Nanobody edits against the anaerobic benzoate catabolism transcriptional regulator from Megamonas

Target sequence: MTLGQRIKEERTKQGISMNKLAKSVGIAQSGLSDLEAGKRQVSFETAIKLIEALGFKPHEFFSNEIPTQSPEITRLLKAAKKLPNKELELLIKLIELRIKDFS

Starting nanobody, numbered sequentially rather than by an antibody scheme: DVQLVESGGGLVNPGGSLRLSCAASGRTVSDYTMGWFRQAPGKEREFVVAIRRDGSTRDAVSLEGRFTISRDNAKNTVYLQINSLRPEDTAVYYCASPDDPGGGDIPHPRLVDYWGQGTLVTVSS

Structure prediction before any mutation:
């Protein structure tokens, strides 16, 4: 399920109009419509705002929004599922620190 | 000219209960989604509970059902009943409503158009 499809599903379930959601994050309704239909991507910042406006934390969406993964990422995810939560949190922090060094 | 005025905040003991009131003017509480948010010191404003136009309610799951919203249409007033109070419930509590009568959820402050000034609830530790 794509990010746009999940946004549409949750927005509709919550009774929030497309116009209201788009306005709340400062984008055109046509932009949100294109995102929900899978015709356009939005910036990472806009995606975060949309997810938060629907009452979710970003990680609740992104873990399900990787439709094609490299074999290495697939192996990482399978291995990570076997870790205790405390060790998983340490791994996440290491990854975030490494990403910060590249930016 | 929509106004939301909260009252009923104060100092309470842990395990106690408190009822907050939100008197509305400039709109009819049964025609809009009405809700409560709270803001603890140093934290962002967070969703607590809402009542939709049809009377159905939604609460934040992390609050374990301790927060109940109701409304009195004759008084144009919305209430928040808080039970089993804990020190972490210490916050300013805000009444909230969106500007459209469609009655959709308001799970995040971005969807709120009208706020009250807030009422402080302090739970002693």
């Amino acid at each position: 399920m794509t990010l746009g499809q999940r946004i549409k599903e949750e927005r509709t379930k919550q009774g929030i109009s497309m116009n209201k959601l788009a306005k709340s994050v400062g984008i055109a309704q046509s932009g949100l419509s294109d995102l929900e239909a899978g015709k356009r991507q939005v910036s990472f910042e806009t995606a975060i705002k949309l997810i938060e406006a629907l009452g979710f934390k970003p990680h609740e969406f992104f873990s399900n929004e990787i439709p094609t993964q490299s074999p290495e990422i697939t192996r990482l995810l399978k291995a990570a599922k076997k870790l205790p939560n405390k060790e998983l949190e340490l791994l996440i922090k290491l990854i975030e620190l490494r990403i910060k060094d590249f930016s | 000219d929509v106004q939301l005025v909260e009252s009923g905040g104060g100092l309470v003991n842990p395990g106690g209960s408190l009822r907050l009131s939100c008197a509305a003017s400039g709109r009819t509480v049964s025609d809009y989604t009405m809700g409560w948010f709270r803001q603890a010191p140093g934290k962002e404003r967070e969703f607590v509970v809402a009542i939709r136009r049809d009377g159905s309610t939604r609460d934040a799951v992390s609050l374990e059902g301790r927060f109940t919203i109701s409304r009195d249409n004759a008084k144009n007033t919305v209430y928040l009943q808080i039970n089993s109070l804990r020190p972490e419930d210490t916050a300013v509590y805000y009444c909230a409503s969106p500007d459209d009568p469609g009655g959709g959820d308001i799970p995040h402050p971005r969807l709120v158009d009208y706020w009250g000034q807030g009422t402080l609830v302090t739970v002693s530790s």

All structures and outcomes here are computed predictions, and none has been tested experimentally.

1. D105V, in the nanobody's CDR3, is predicted to be strongly deleterious. D105 rests against target Q14 and shares a backbone-to-backbone hydrogen bond with it, whereas the valine variant cannot be placed reliably on the target. Valine keeps the backbone atoms needed for that bond, but its branching close to the main chain may disturb the local loop shape. The starting design remains the current lead.

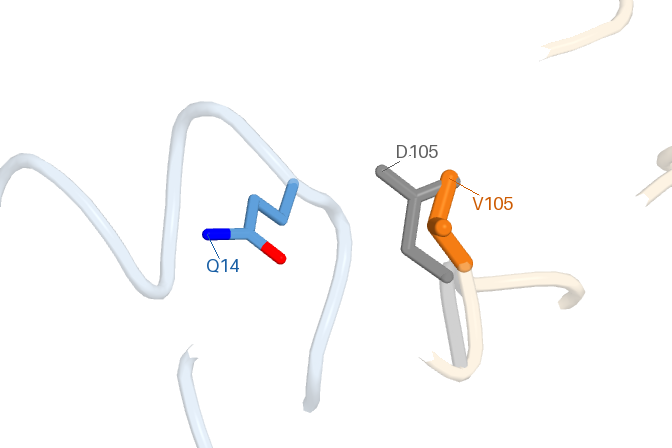
D105V beside target Q14, with the old side chain in gray, the new one in orange and target residues in blue. Here and below, any dashes link polar atoms that lie close in one sampled model; a bond that most other predictions lack is treated as absent in the text.

2. H108N is also predicted to impair binding severely. In CDR3, H108 lies against E52 and A53 on a target helix, and with asparagine there is no dependable bound arrangement. Asparagine can still form hydrogen bonds, but it lacks the flat ring, which may be what fits this patch. The edit is dropped.

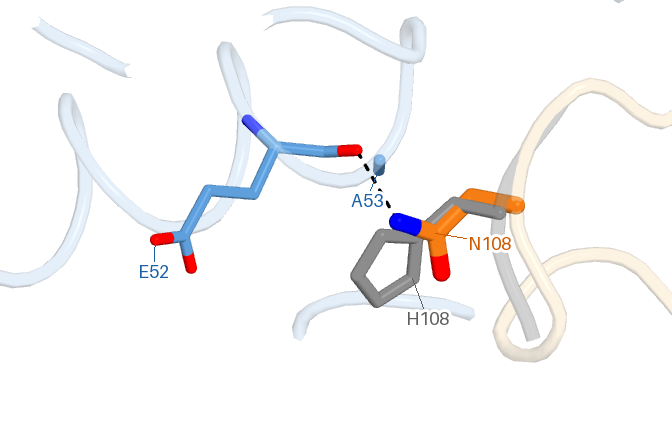
H108N with target E52 and A53.

3. P98D and D105W, both in CDR3, are together predicted to be beneficial. Position 98 only grazes target K20, before and after. W105 keeps the backbone hydrogen bond and the contact with target Q14, while the nanobody's D100 gains a hydrogen bond to target S17. Tryptophan offers Q14 a broader surface, and aspartate may loosen the loop or suit the nearby lysine, but the two effects cannot be separated. Evidently position 105 need not be acidic. Both edits go into the current lead.

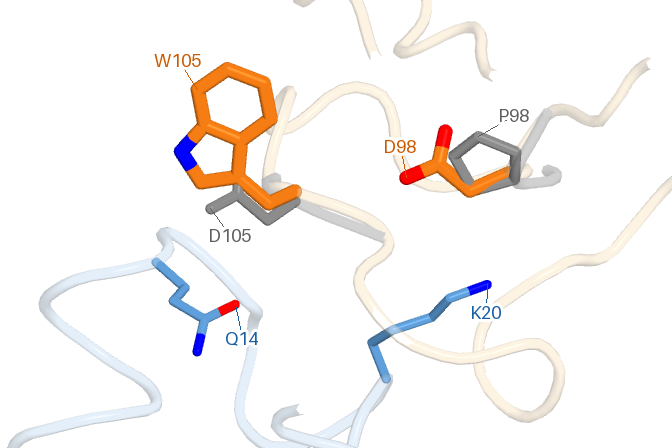
D105W and P98D with target Q14 and K20.

4. Combining D98Y with D113F gives a large predicted loss in binding. In the current lead, D98 sits at the edge of target K20 and D113, also in CDR3, forms a salt bridge with it. The variant has no reliable placement. Replacing both acids with aromatic rings removes negative charge around that lysine, a plausible cause, though neither edit is isolated. Neither is kept.

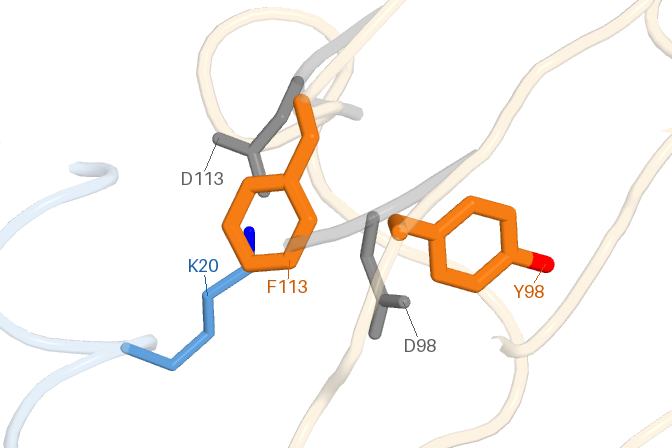
D113F and D98Y near target K20, with the variant laid onto the earlier design's pose.

5. The pair D98H and P107T is predicted to be highly deleterious. P107, in CDR3, nestles against target I16, L54 and G55, and D98 makes only marginal contact with target K20. After the edits, the bound position is uncertain. Threonine brings a hydroxyl to a nonpolar patch and gives up proline's rigidity, but losing the acid at 98 could matter too. The current lead stands.

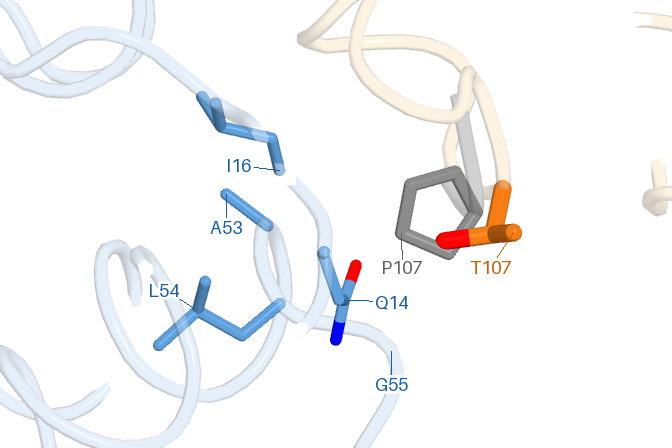
P107T with target Q14, I16, A53, L54 and G55.

6. R58K, in CDR2, is predicted to impair binding greatly. R58 only brushes target Q14 in the current lead, while K58 hydrogen bonds to its backbone and the whole nanobody shifts. W105 trades its backbone bond and contact with Q14 for equivalents with target G15, P107 loses target L54, and the nanobody's D99 gains a salt bridge with target K23. The new bonds apparently do not make up for displacing CDR3, so arginine stays.

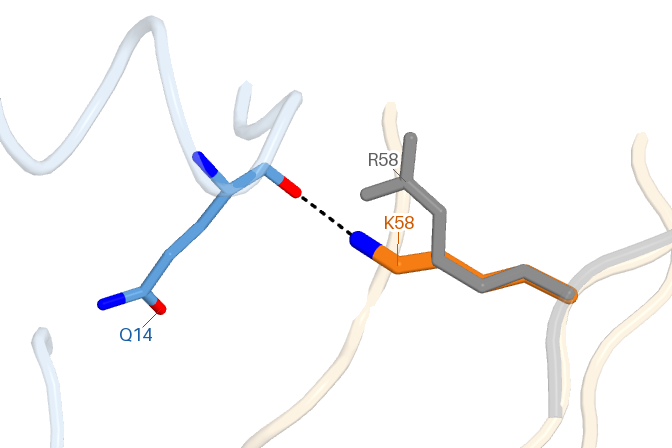
R58K beside target Q14, with the old binder laid onto the new pose.

7. With P107Y and L111F, predicted binding falls sharply. P107 covers target I16, L54 and G55, while L111, further along CDR3, contacts target I16, K20 and A53 and hydrogen bonds to K20 through its backbone. No trustworthy complex emerges for the variant. These residues share a largely nonpolar patch that may have too little room for the aromatic rings, although either edit could be responsible. Both are discarded.

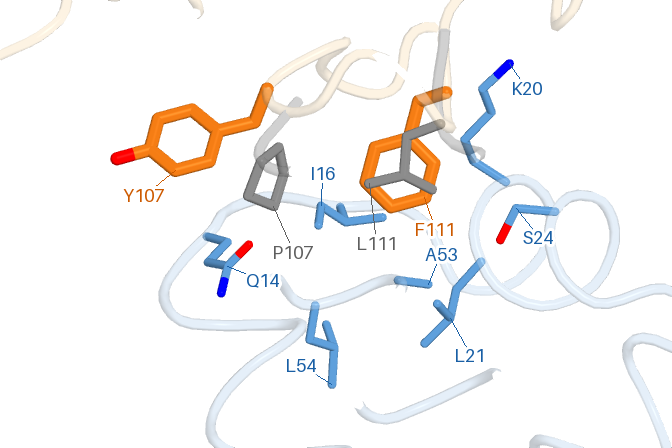
L111F and P107Y with target Q14, I16, K20, L21, S24, A53 and L54.

8. G104Y together with P107Y is predicted to be strongly deleterious. G104, in CDR3, skims target Q14, G15 and I16, close to where P107 sits, and the variant has no well-defined position on the target. Tyrosine at 104 adds bulk and restricts a flexible backbone. However, P107Y is shared with the previous variant and might account for both results. The current lead is unchanged.

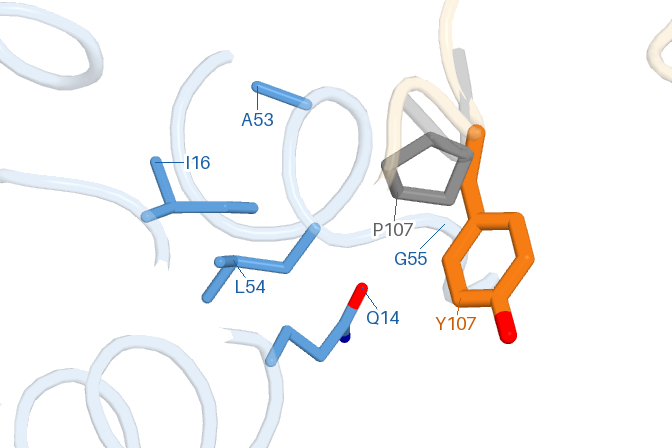
P107Y with target Q14, I16, A53, L54 and G55, the variant laid onto the earlier design's pose.

9. Pairing P107Y with R110G is predicted to impair binding badly. R110, in CDR3, hydrogen bonds to the backbone of target S24 and lies along target S24, K49 and A53. Glycine has no side chain to do this, and the variant cannot be docked with confidence. P107Y again casts doubt on enlarging the proline, but removing the arginine could be enough by itself. Neither edit carries forward.

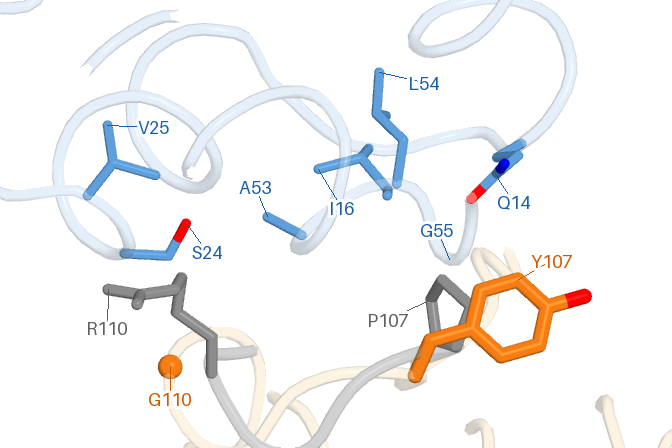
P107Y and R110G with target Q14, I16, S24, V25, A53, L54 and G55.

10. R58K plus G104E comes out as severely deleterious in the prediction. R58 lightly touches target Q14, as G104 does target Q14, G15 and I16, and the variant's placement is too uncertain to assign new contacts. Glutamate might crowd this target loop, but R58K was already very damaging alone, so little can be concluded about G104E. The pair is set aside.

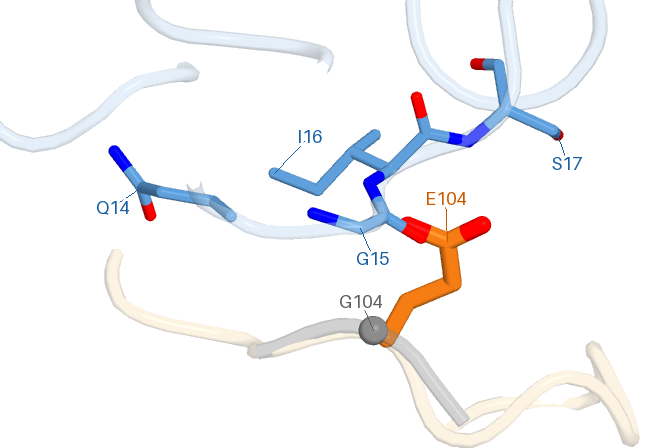
G104E near target Q14, G15, I16 and S17, with the variant laid onto the earlier design's pose.

11. L111A carries a large predicted penalty for binding. Leucine spans target I16, K20 and A53, and with alanine the nanobody finds no convincing seat. Alanine could in principle still make the backbone hydrogen bond to K20, so the loss more likely reflects missing hydrophobic bulk. This single edit is direct evidence that the side chain matters, and L111 is retained.

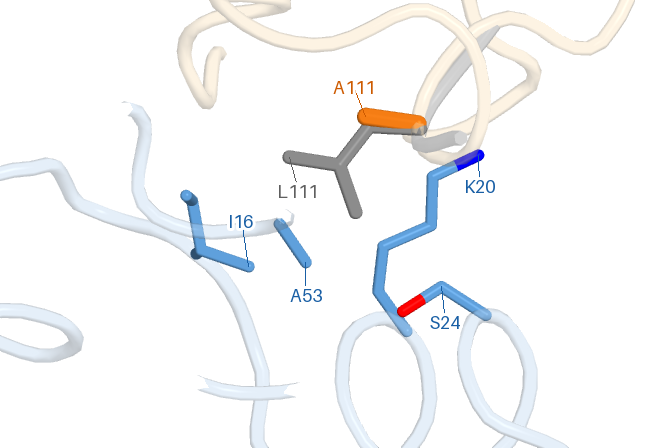
L111A with target I16, K20, S24 and A53, the variant laid onto the earlier design's pose.

12. H108P and D113N are jointly predicted to be very deleterious. The edits replace the ring lying against target E52 and A53 and neutralize the acid paired with target K20, leaving no reliable bound model. Asparagine is close to aspartate in shape but cannot form a salt bridge. Still, position 108 was already sensitive to a single edit, so the blame cannot be assigned. The current lead holds.

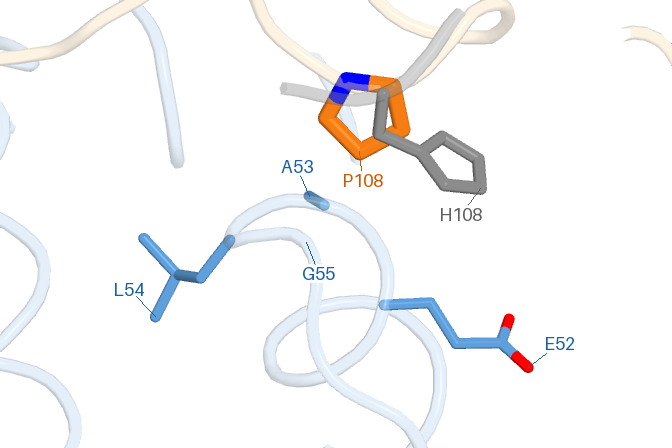
H108P with target E52, A53, L54 and G55, the variant laid onto the earlier design's pose.

13. R110K is predicted to impair binding, though less drastically. R110 hydrogen bonds to the target's S24 backbone and lies against S24, K49 and A53, whereas K110 retains only a glancing contact with S24. Both residues are positive, so arginine's reach and flat, hydrogen-bonding guanidinium group probably matter more than charge alone. R110 stays.

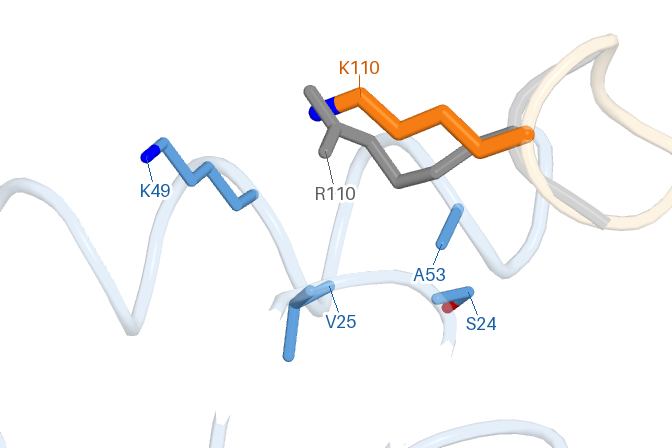
R110K with target S24, V25, K49 and A53.

14. For G104P, the prediction is strongly deleterious. Glycine makes only faint contact with target Q14, G15 and I16, yet proline leaves the complex without a dependable arrangement. Proline restricts the backbone and removes its amide hydrogen. Along with the tyrosine and glutamate variants, this suggests that the position needs to be small and flexible, though only proline is tested alone. The edit is not kept.

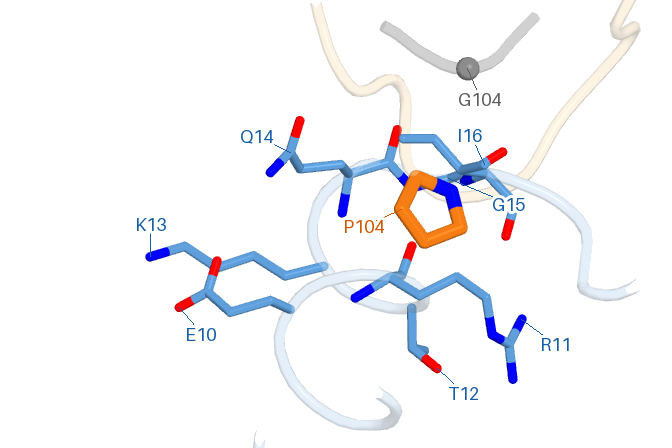
G104P near target residues E10 through I16, with the variant laid onto the earlier design's pose.

15. R53W, in the nanobody's CDR2, is predicted to improve binding. Neither arginine nor tryptophan makes a persistent contact with the target, and the changes appear in CDR3 instead. D100 exchanges its hydrogen bond to target S17 for a salt bridge with target K20, and G104 gains a backbone-to-backbone hydrogen bond with target G15. The edit may influence how CDR3 settles, but the contacts do not reveal how. This variant becomes the current lead.

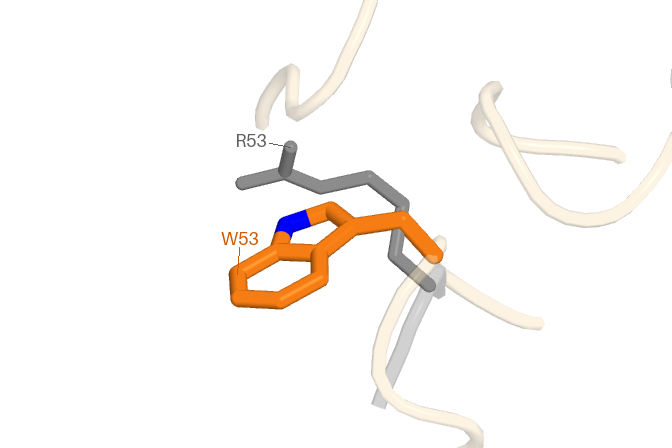
R53W, with no target residue close enough to be drawn.

16. R58L is predicted to be deleterious. R58 has only a slight contact with target Q14, and leucine has no lasting contact with the target at all. So small a change does not readily explain the result. Since lysine also fared poorly, arginine may help position the nanobody in a way that neither replacement matches. The edit is dropped.

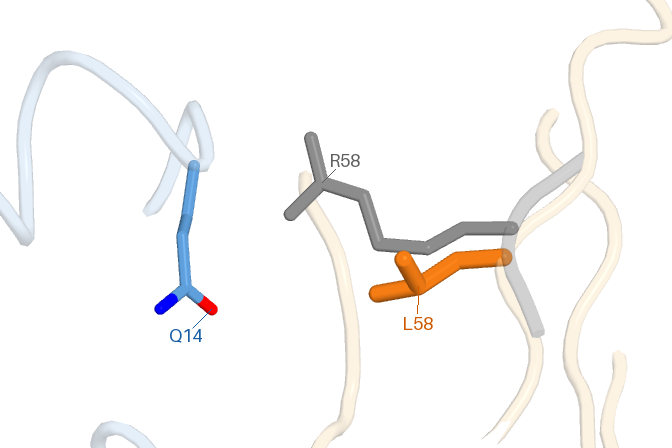
R58L near target Q14.

The best design overall is variant 15, which carries R53W, P98D and D105W. It has a confidently modelled interface and is predicted to bind far better than the starting nanobody.

Final sequence: DVQLVESGGGLVNPGGSLRLSCAASGRTVSDYTMGWFRQAPGKEREFVVAIRWDGSTRDAVSLEGRFTISRDNAKNTVYLQINSLRPEDTAVYYCASDDDPGGGWIPHPRLVDYWGQGTLVTVSS

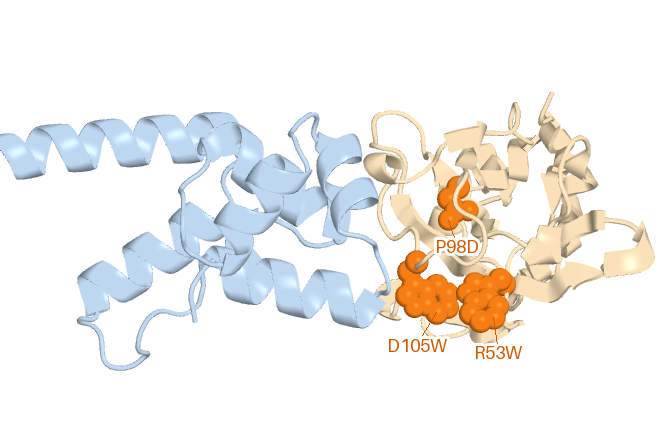
The final complex, with the target in pale blue, the nanobody in pale orange and side chains that differ from the start as orange spheres.

For this target, the predictions favor an interface carried by CDR3. Its backbone pairs with the target's Q14 and G15 loop, with glycine at 104 and tryptophan as the best option seen at 105. Compact P107 covers target L54 and G55, and leucine at 111 supplies hydrophobic bulk against target I16 and K20. Histidine at 108 suits target E52 and A53, while arginine at 110 reaches the target's S24 backbone despite lying near the like charge of K49. Acidic D100 and D113 pair with target K20. The evidence for P107 and D113 comes from contacts and paired edits only.

Away from the main contacts, the predictions favor keeping R58, W53 and D98, although D98 was never changed alone. They argue against valine at 105, proline at 104, shrinking L111 and replacing H108, and more tentatively against aromatics at 107 or removing acids near target K20. Even arginine-to-lysine swaps are predicted to be costly at 58 and 110, and a new hydrogen bond appears to be a poor trade if CDR3 shifts out of place to allow it.